User: The target is a tyrosine-specific protein phosphatase domain-containing protein from Rhodocyclaceae: MTVRSVTFISEASAVRLKPLPGAAIISIMNPGEEAALLEGWEQLLRVSVADASYDERTIASYGRMWALSSRGFPTKEHALAIRAFLDQLPPNIETLIIHCGAGVSRSGAVAKYAAERFSTHFPSEYDRYNEALYRLLVNPAVFDDALALIPTKKLSLARRICAAIGICSAR

The starting nanobody is: EVQLVESGGGQVETGGSLRLSCQASGSSFKYYFMAWFRQRPGKEREFVATILPAGSLTTYGSSVKGRFTISRDNAKSTVYLQMNSLKPEDTAVYYCYAEYYAAESWGQGTQVTVSS

Folding the sequences together gives this model.
Amino acid sequence: MTVRSVTFISEASAVRLKPLPGAAIISIMNPGEEAALLEGWEQLLRVSVADASYDERTIASYGRMWALSSRGFPTKEHALAIRAFLDQLPPNIETLIIHCGAGVSRSGAVAKYAAERFSTHFPSEYDRYNEALYRLLVNPAVFDDALALIPTKKLSLARRICAAIGICSAR
Amino acid sequence: EVQLVESGGGQVETGGSLRLSCQASGSSFKYYFMAWFRQRPGKEREFVATILPAGSLTTYGSSVKGRFTISRDNAKSTVYLQMNSLKPEDTAVYYCYAEYYAAESWGQGTQVTVSS
Repeated sequence: MTVRSVTFISEASAVRLKPLPGAAIISIMNPGEEAALLEGWEQLLRVSVADASYDERTIASYGRMWALSSRGFPTKEHALAIRAFLDQLPPNIETLIIHCGAGVSRSGAVAKYAAERFSTHFPSEYDRYNEALYRLLVNPAVFDDALALIPTKKLSLARRICAAIGICSAR
Repeated sequence: EVQLVESGGGQVETGGSLRLSCQASGSSFKYYFMAWFRQRPGKEREFVATILPAGSLTTYGSSVKGRFTISRDNAKSTVYLQMNSLKPEDTAVYYCYAEYYAAESWGQGTQVTVSS
């Protein structure tokens, strides 16, 4: 691995960069948002993920509603895609740039993980990064146990209708 | 919080050269994303040049490419803008800009005047 600089910045700053030899960029936007204008980059990963954080208690609290309530949240798949991109960087890539909208939370999480992985600088007191995304990057299986506890038994049509409209007599 | 102080502005004839400097406070300068912007009379602030922490990776606005060179000296916590082949259209207040871990800083600006 030859990455020796990891920088995270705002979208506004990232779009001012021209494609740079020896640099790779990870572009993070919300689901459904227009892609940042980053034409011509040879080493580019686009990640569509919302700035939402959670932990095991959040998953347990939503229970069966987790799949619907967590659309766009950081997932194992987002983390695996980011890790694979880093694993496959050509040896001439010395600079890694990560951006999101404001350059704070999602890009901070990825930059923290990348800096640790490549033994580059990350300020130890920066704490405004997306913690769920960071935890997934460190360990993509981190939420597997919590997710396995979500009930998977199919609901009858009557029970699915009851749950969807909130009119369940068993209270 | 980073404080940025520009210097090196002044008056010069068309075709001349100037070198702007921006000195940053703090010990983390080598990790800063650094840039120059300018504001021409009656116009919005516009991008001039940027240099990444790695120091060899630069980007320029189309109106200055080939004439201006951005560089940095991390030991002196300083970024430079070498301006050659100056034109009256380059007359502006030039601002130093830094971005470091979600914090933005701007200098107070230095005036460059290019006379016919």

Where do they meet?

Advisor: All structures and binding effects here are computed, and none is measured. Numbering is sequential along each chain, with no antibody scheme.

The site centres on a target strand carrying S5, T7, F8, I9 and S10. The binder's CDR1 meets target I9, S13, L17 and H121, while CDR2 lies against L17, K18, L20, T95 and I97. CDR3 spans the strand and the target loop from H121 to Y126. The binder's framework residues F37 and F47 rest on target R16.

User: How does Y31W/F33Y fare in the first round?

Advisor: It is superior by the score and becomes the running best. In CDR1, W31 keeps the tyrosine's contact with target H121, and its larger ring also reaches S5. Binder Y33 stays on target I9 and S13 but loses the phenylalanine's contact with L17. The added reach may help, though this round cannot separate the two substitutions.

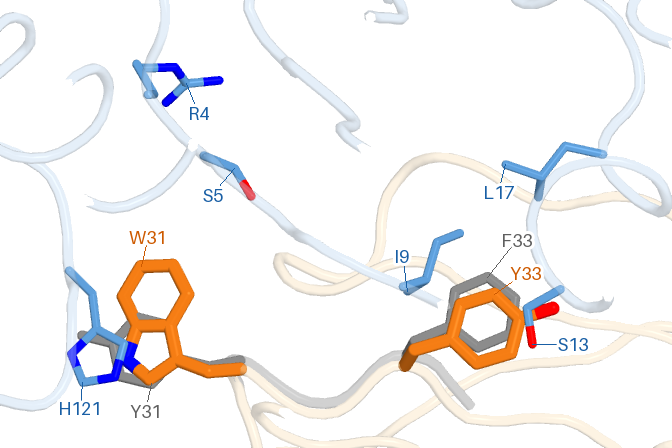
Y31W/F33Y is shown near target S5, I9, S13 and H121, with old side chains gray, new ones orange and target residues blue. Only one of the repeated predictions is pictured each time, with dashes for its possible hydrogen bonds; only those that persist from model to model count as bonds in the text.

User: What about P53Y in CDR2?

Advisor: By the score it is inferior, so proline stays. The tyrosine contacts target S5 instead of T7. Elsewhere, binder Y33 and L52 pick up target L17 and T7 respectively, and Y101 gains a hydrogen bond to the target's V6 backbone, but binder L57 leaves target T95. Proline's rigidity may help hold the loop in a useful shape.

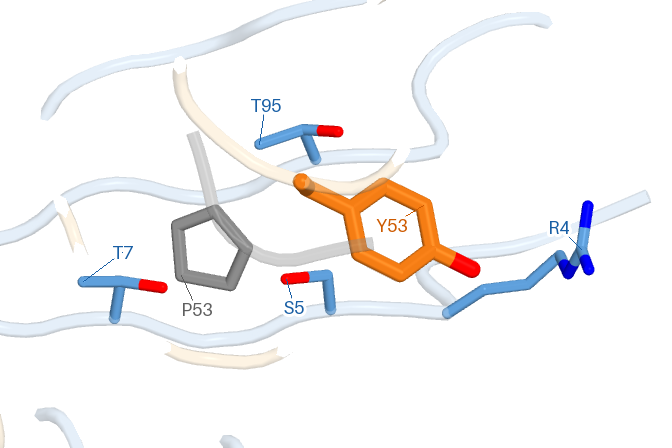
P53Y is shown with target R4, S5, T7 and T95.

User: And A54L/S56N, in the same loop?

Advisor: This pair is superior by the score and is carried forward. Alanine only grazes target S5, whereas the longer leucine lies against both R4 and S5. Binder S56 has no steady partner, and asparagine there just brushes target E94 and T95. Added packing is a plausible reason, but neither substitution is tested alone.

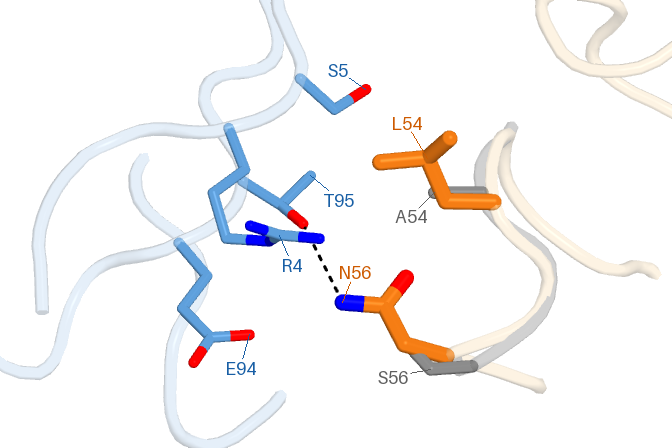
A54L/S56N appears beside target R4, S5, E94 and T95.

User: What does L52Q/Y101W do?

Advisor: It is far inferior by the score and is dropped. In the running best, L52 sits on target I97, while Y101 contacts target F8, H121, F122, P123 and Y126 and hydrogen-bonds to the H121 backbone. The variant has no reliably predicted placement, so its contacts cannot be read. Polar glutamine may suit the isoleucine poorly, or tryptophan may be too bulky.

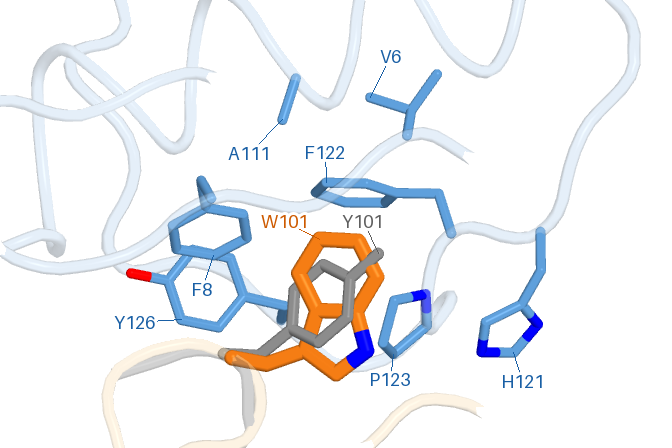
Y101W is shown among target F8, H121, F122, P123 and Y126.

User: How about Y33R/Y101S?

Advisor: The score makes it far inferior, and the running best stands. One tyrosine, on target I9 and S13, becomes long and positively charged. The other, between target F8 and the H121 loop, becomes small and polar. The modelled complex is too uncertain to show new contacts, and either substitution could be responsible.

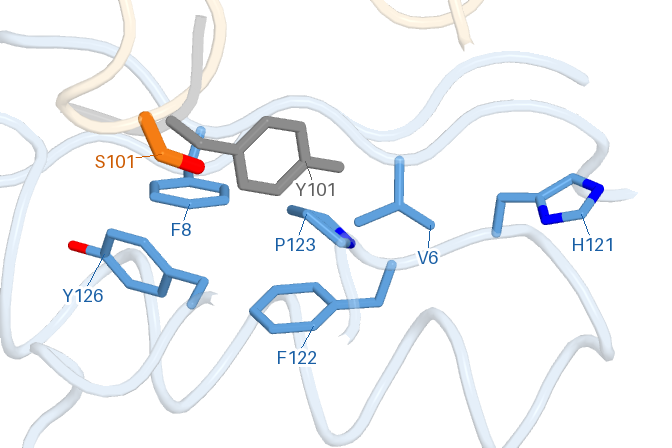
Y101S is drawn with target F8, H121, P123 and Y126.

User: What happens with A102P in CDR3?

Advisor: It is inferior by the score, so alanine is kept. Proline touches the same target residues, V104 and Y126, but the neighbouring binder Y101 loses its hydrogen bond and its packing against target H121 and F122. Proline's restricted backbone probably shifts this part of CDR3.

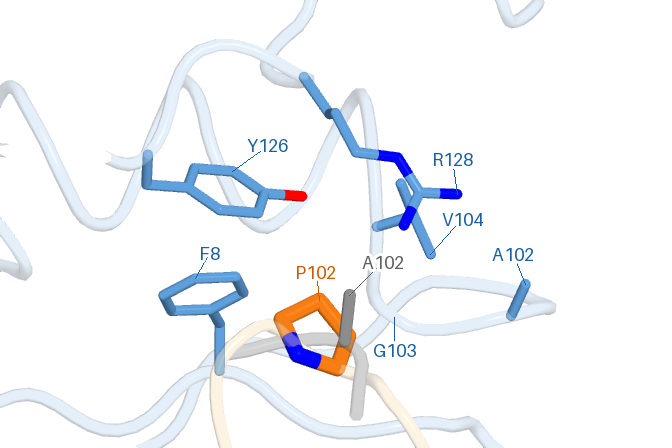
The binder's A102P is shown near target G103, V104, Y126 and R128.

User: And Y33M?

Advisor: Methionine is inferior by the score, and Y33 remains. Both side chains contact target I9 and S13, so the contacts do not explain the difference. A rigid ring may fit this surface better than a flexible chain.

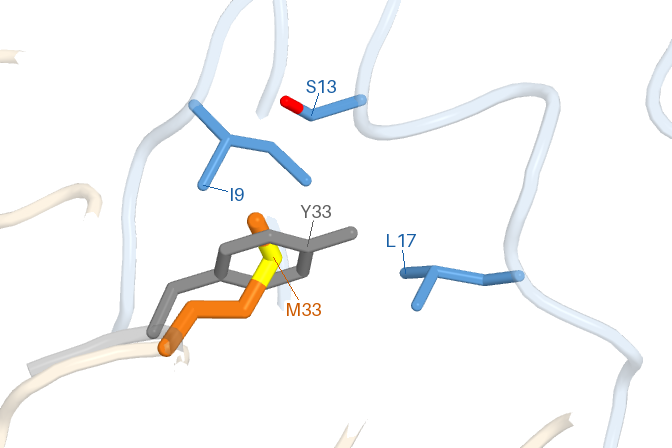
Y33M appears with target I9, S13 and L17.

User: What comes of L54P?

Advisor: It is about level by the score, so the running best keeps leucine. Proline gives up target R4 and only skims S5. Meanwhile, the backbone of binder P53 gains a hydrogen bond to target S5, and binder E99 gains one to target S10. These may offset the lost packing.

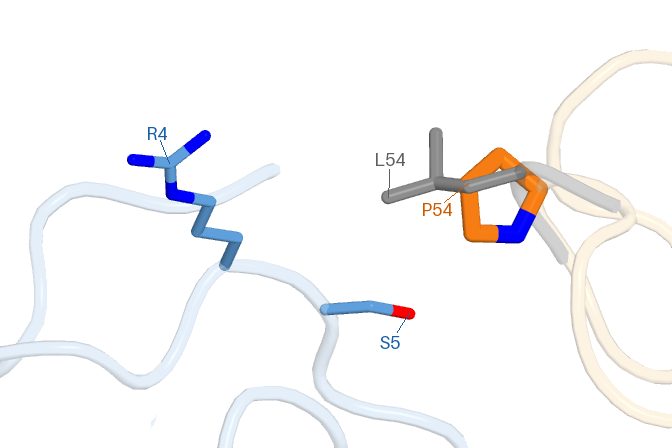
L54P is shown beside target R4 and S5.

User: What does Y101S do on its own?

Advisor: It is far superior by the score and becomes the running best. Of the tyrosine's target partners, serine retains only P123, and the hydrogen bond to the H121 backbone disappears. Elsewhere, binder Y33 gains a hydrogen bond to the backbone of target S13. Perhaps the ring crowds the site despite its contacts, and removing it lets the nanobody settle. This also implicates arginine in the Y33R/Y101S result, since that design differs from this one only at position 33.

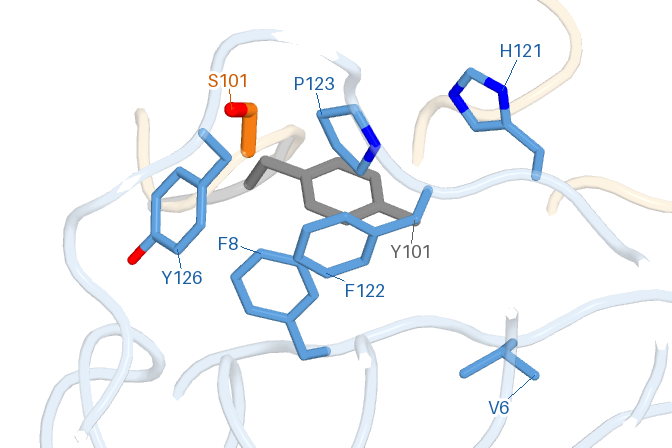
Y101S is shown with target F8, H121, F122, P123 and Y126.

User: How does W31N/Y100T compare?

Advisor: It is far inferior by the score and is discarded. Binder W31 normally lies on target S5 and H121, while Y100 hydrogen-bonds to target H121 and rests against P123. With both replaced, no dependable binding arrangement is predicted. Shorter polar side chains may leave H121 poorly covered, but their separate effects are unknown.

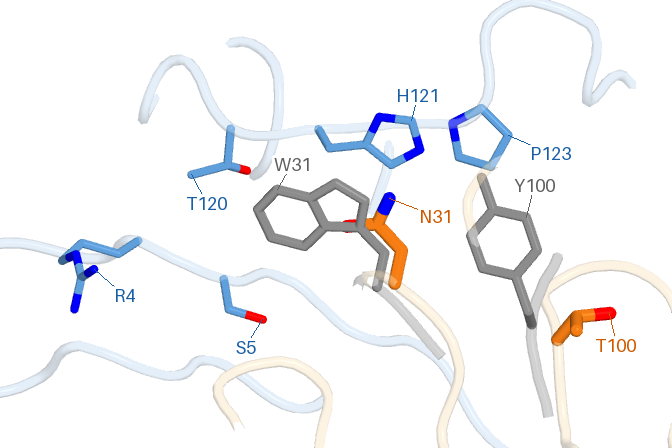
W31N/Y100T is drawn near target S5, H121 and P123.

User: And W31L alone?

Advisor: By the score, leucine is far inferior, so tryptophan stays. Leucine holds on to target H121 but misses S5. Hydrophobicity alone seems insufficient here, and the broad, flat indole may be needed to span the strand and the loop.

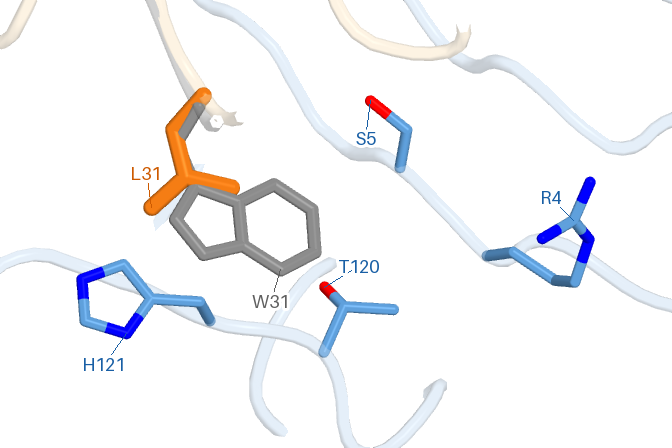
W31L appears with target R4, S5, T120 and H121.

User: What about W31D?

Advisor: It too is far inferior by the score and is not kept. Aspartate likewise contacts target H121 and loses S5. Although target R4 is nearby, no salt bridge appears, so the carboxylate may pay for shedding water with little in return.

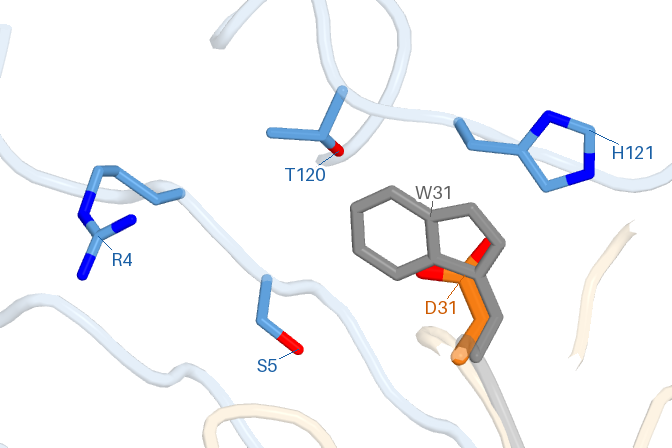
W31D is shown with target R4, S5, T120 and H121.

User: How does the round with W31Y/Y97D go?

Advisor: The pair is inferior by the score, leaving the running best unchanged. Binder Y31 meets target H121 without reaching S5. In CDR3, Y97 lightly touches target S13, while aspartate there has no lasting contact. The drop is smaller than with W31L or W31D, which fits a preference for a ring at 31, though Y97D clouds the comparison.

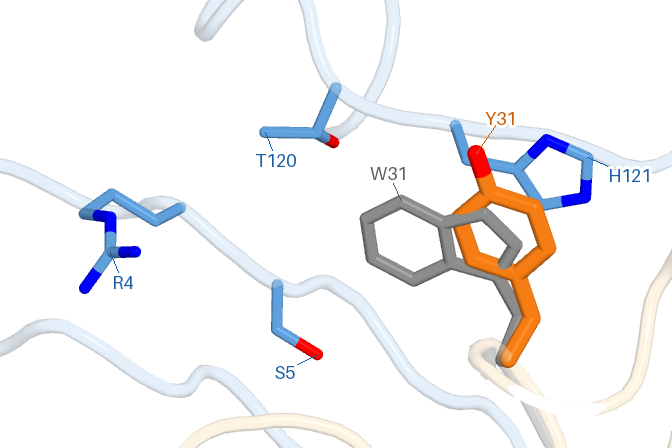
W31Y is drawn beside target R4, S5, T120 and H121.

User: What is the effect of E99N?

Advisor: Asparagine is inferior by the score, so glutamate is retained. From CDR3, E99 lies against target I9 and hydrogen-bonds to S13 and the S10 backbone. Asparagine loses all of these and merely brushes target F8. The longer side chain probably places its carboxylate where it can accept those hydrogen bonds.

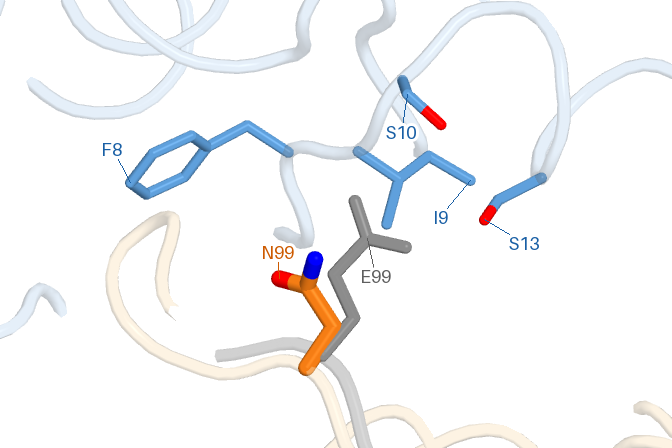
E99N is shown with target F8, I9, S10 and S13.

User: And P53N/L57Y?

Advisor: This design is inferior by the score and is set aside. Binder N53 hydrogen-bonds to target T7, where proline only skims S5 and T7. Binder Y57 keeps leucine's partners, target L20 and T95, adds L17, A23 and I97, and hydrogen-bonds to the K18 and L20 backbones.

Elsewhere, binder L52 gains target T7, and W31 trades target S5 for F122 and P123. Binder Y33 loses its hydrogen bond to target S13, and binder L54 leaves target R4. The local gains may come at the price of displacing more useful contacts.

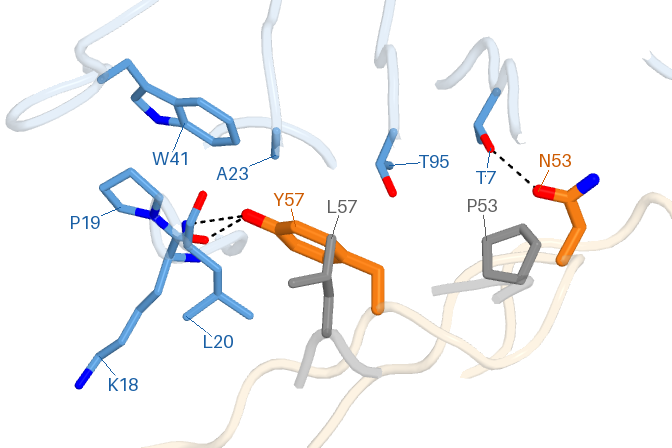
P53N/L57Y appears near target T7, K18, L20, A23 and T95.

User: What about W31Y/Y33N?

Advisor: It is inferior by the score, and neither substitution is kept. Binder Y31 again touches target H121 but not S5. Binder N33 hydrogen-bonds to target T7, abandoning tyrosine's packing on I9 and S13 and its bond to the S13 backbone. Losses at either position could account for the result.

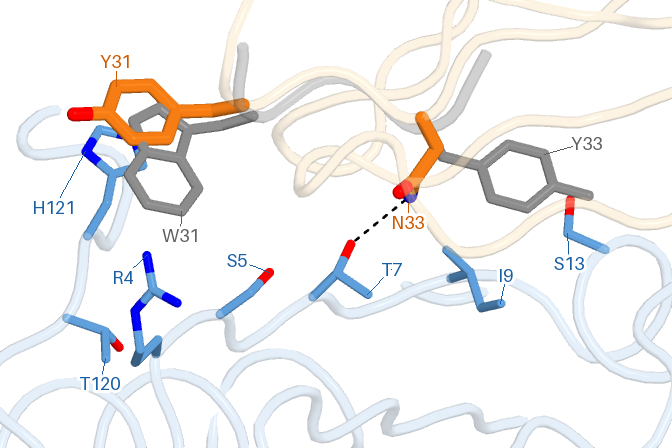
W31Y/Y33N is shown with target S5, T7, I9, S13 and H121.

User: Which design is best overall?

Advisor: The one carrying Y31W/F33Y/A54L/S56N/Y101S is far superior to the start by the score, and its interface is predicted with confidence.

Its sequence is: EVQLVESGGGQVETGGSLRLSCQASGSSFKWYYMAWFRQRPGKEREFVATILPLGNLTTYGSSVKGRFTISRDNAKSTVYLQMNSLKPEDTAVYYCYAEYSAAESWGQGTQVTVSS

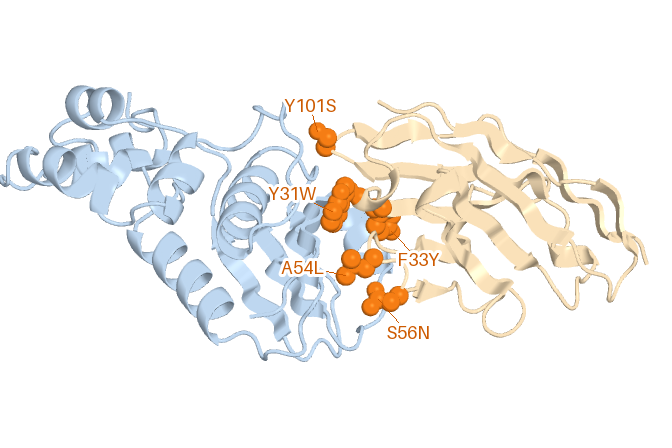
The whole final complex shows the target in pale blue, the binder in pale orange and the substituted side chains as orange spheres.

User: What does this target want from a binder?

Advisor: The predictions favor aromatic residues in CDR1: tryptophan at 31, bridging target S5 and H121, and tyrosine at 33, on target I9 and S13. In CDR3 they favor glutamate at 99 for hydrogen bonds to target S10 and S13, a small serine at 101, and alanine over proline at 102. In CDR2, proline is preferred at 53, while leucine and proline do about equally well at 54.

The rest of the modelled interface places binder F37 and F47 on target R16, L52 and L57 on the target's I97, L20 and T95 patch, T59 on target L17 and K18, and Y100 on target H121 and P123. No round tests these individually.

The predictions argue against leucine or aspartate at binder position 31, arginine or methionine at 33, a shorter amide at 99 and a bulky ring at 101. Extra contacts alone are a poor guide, because a substitution that adds them can disturb the fit elsewhere.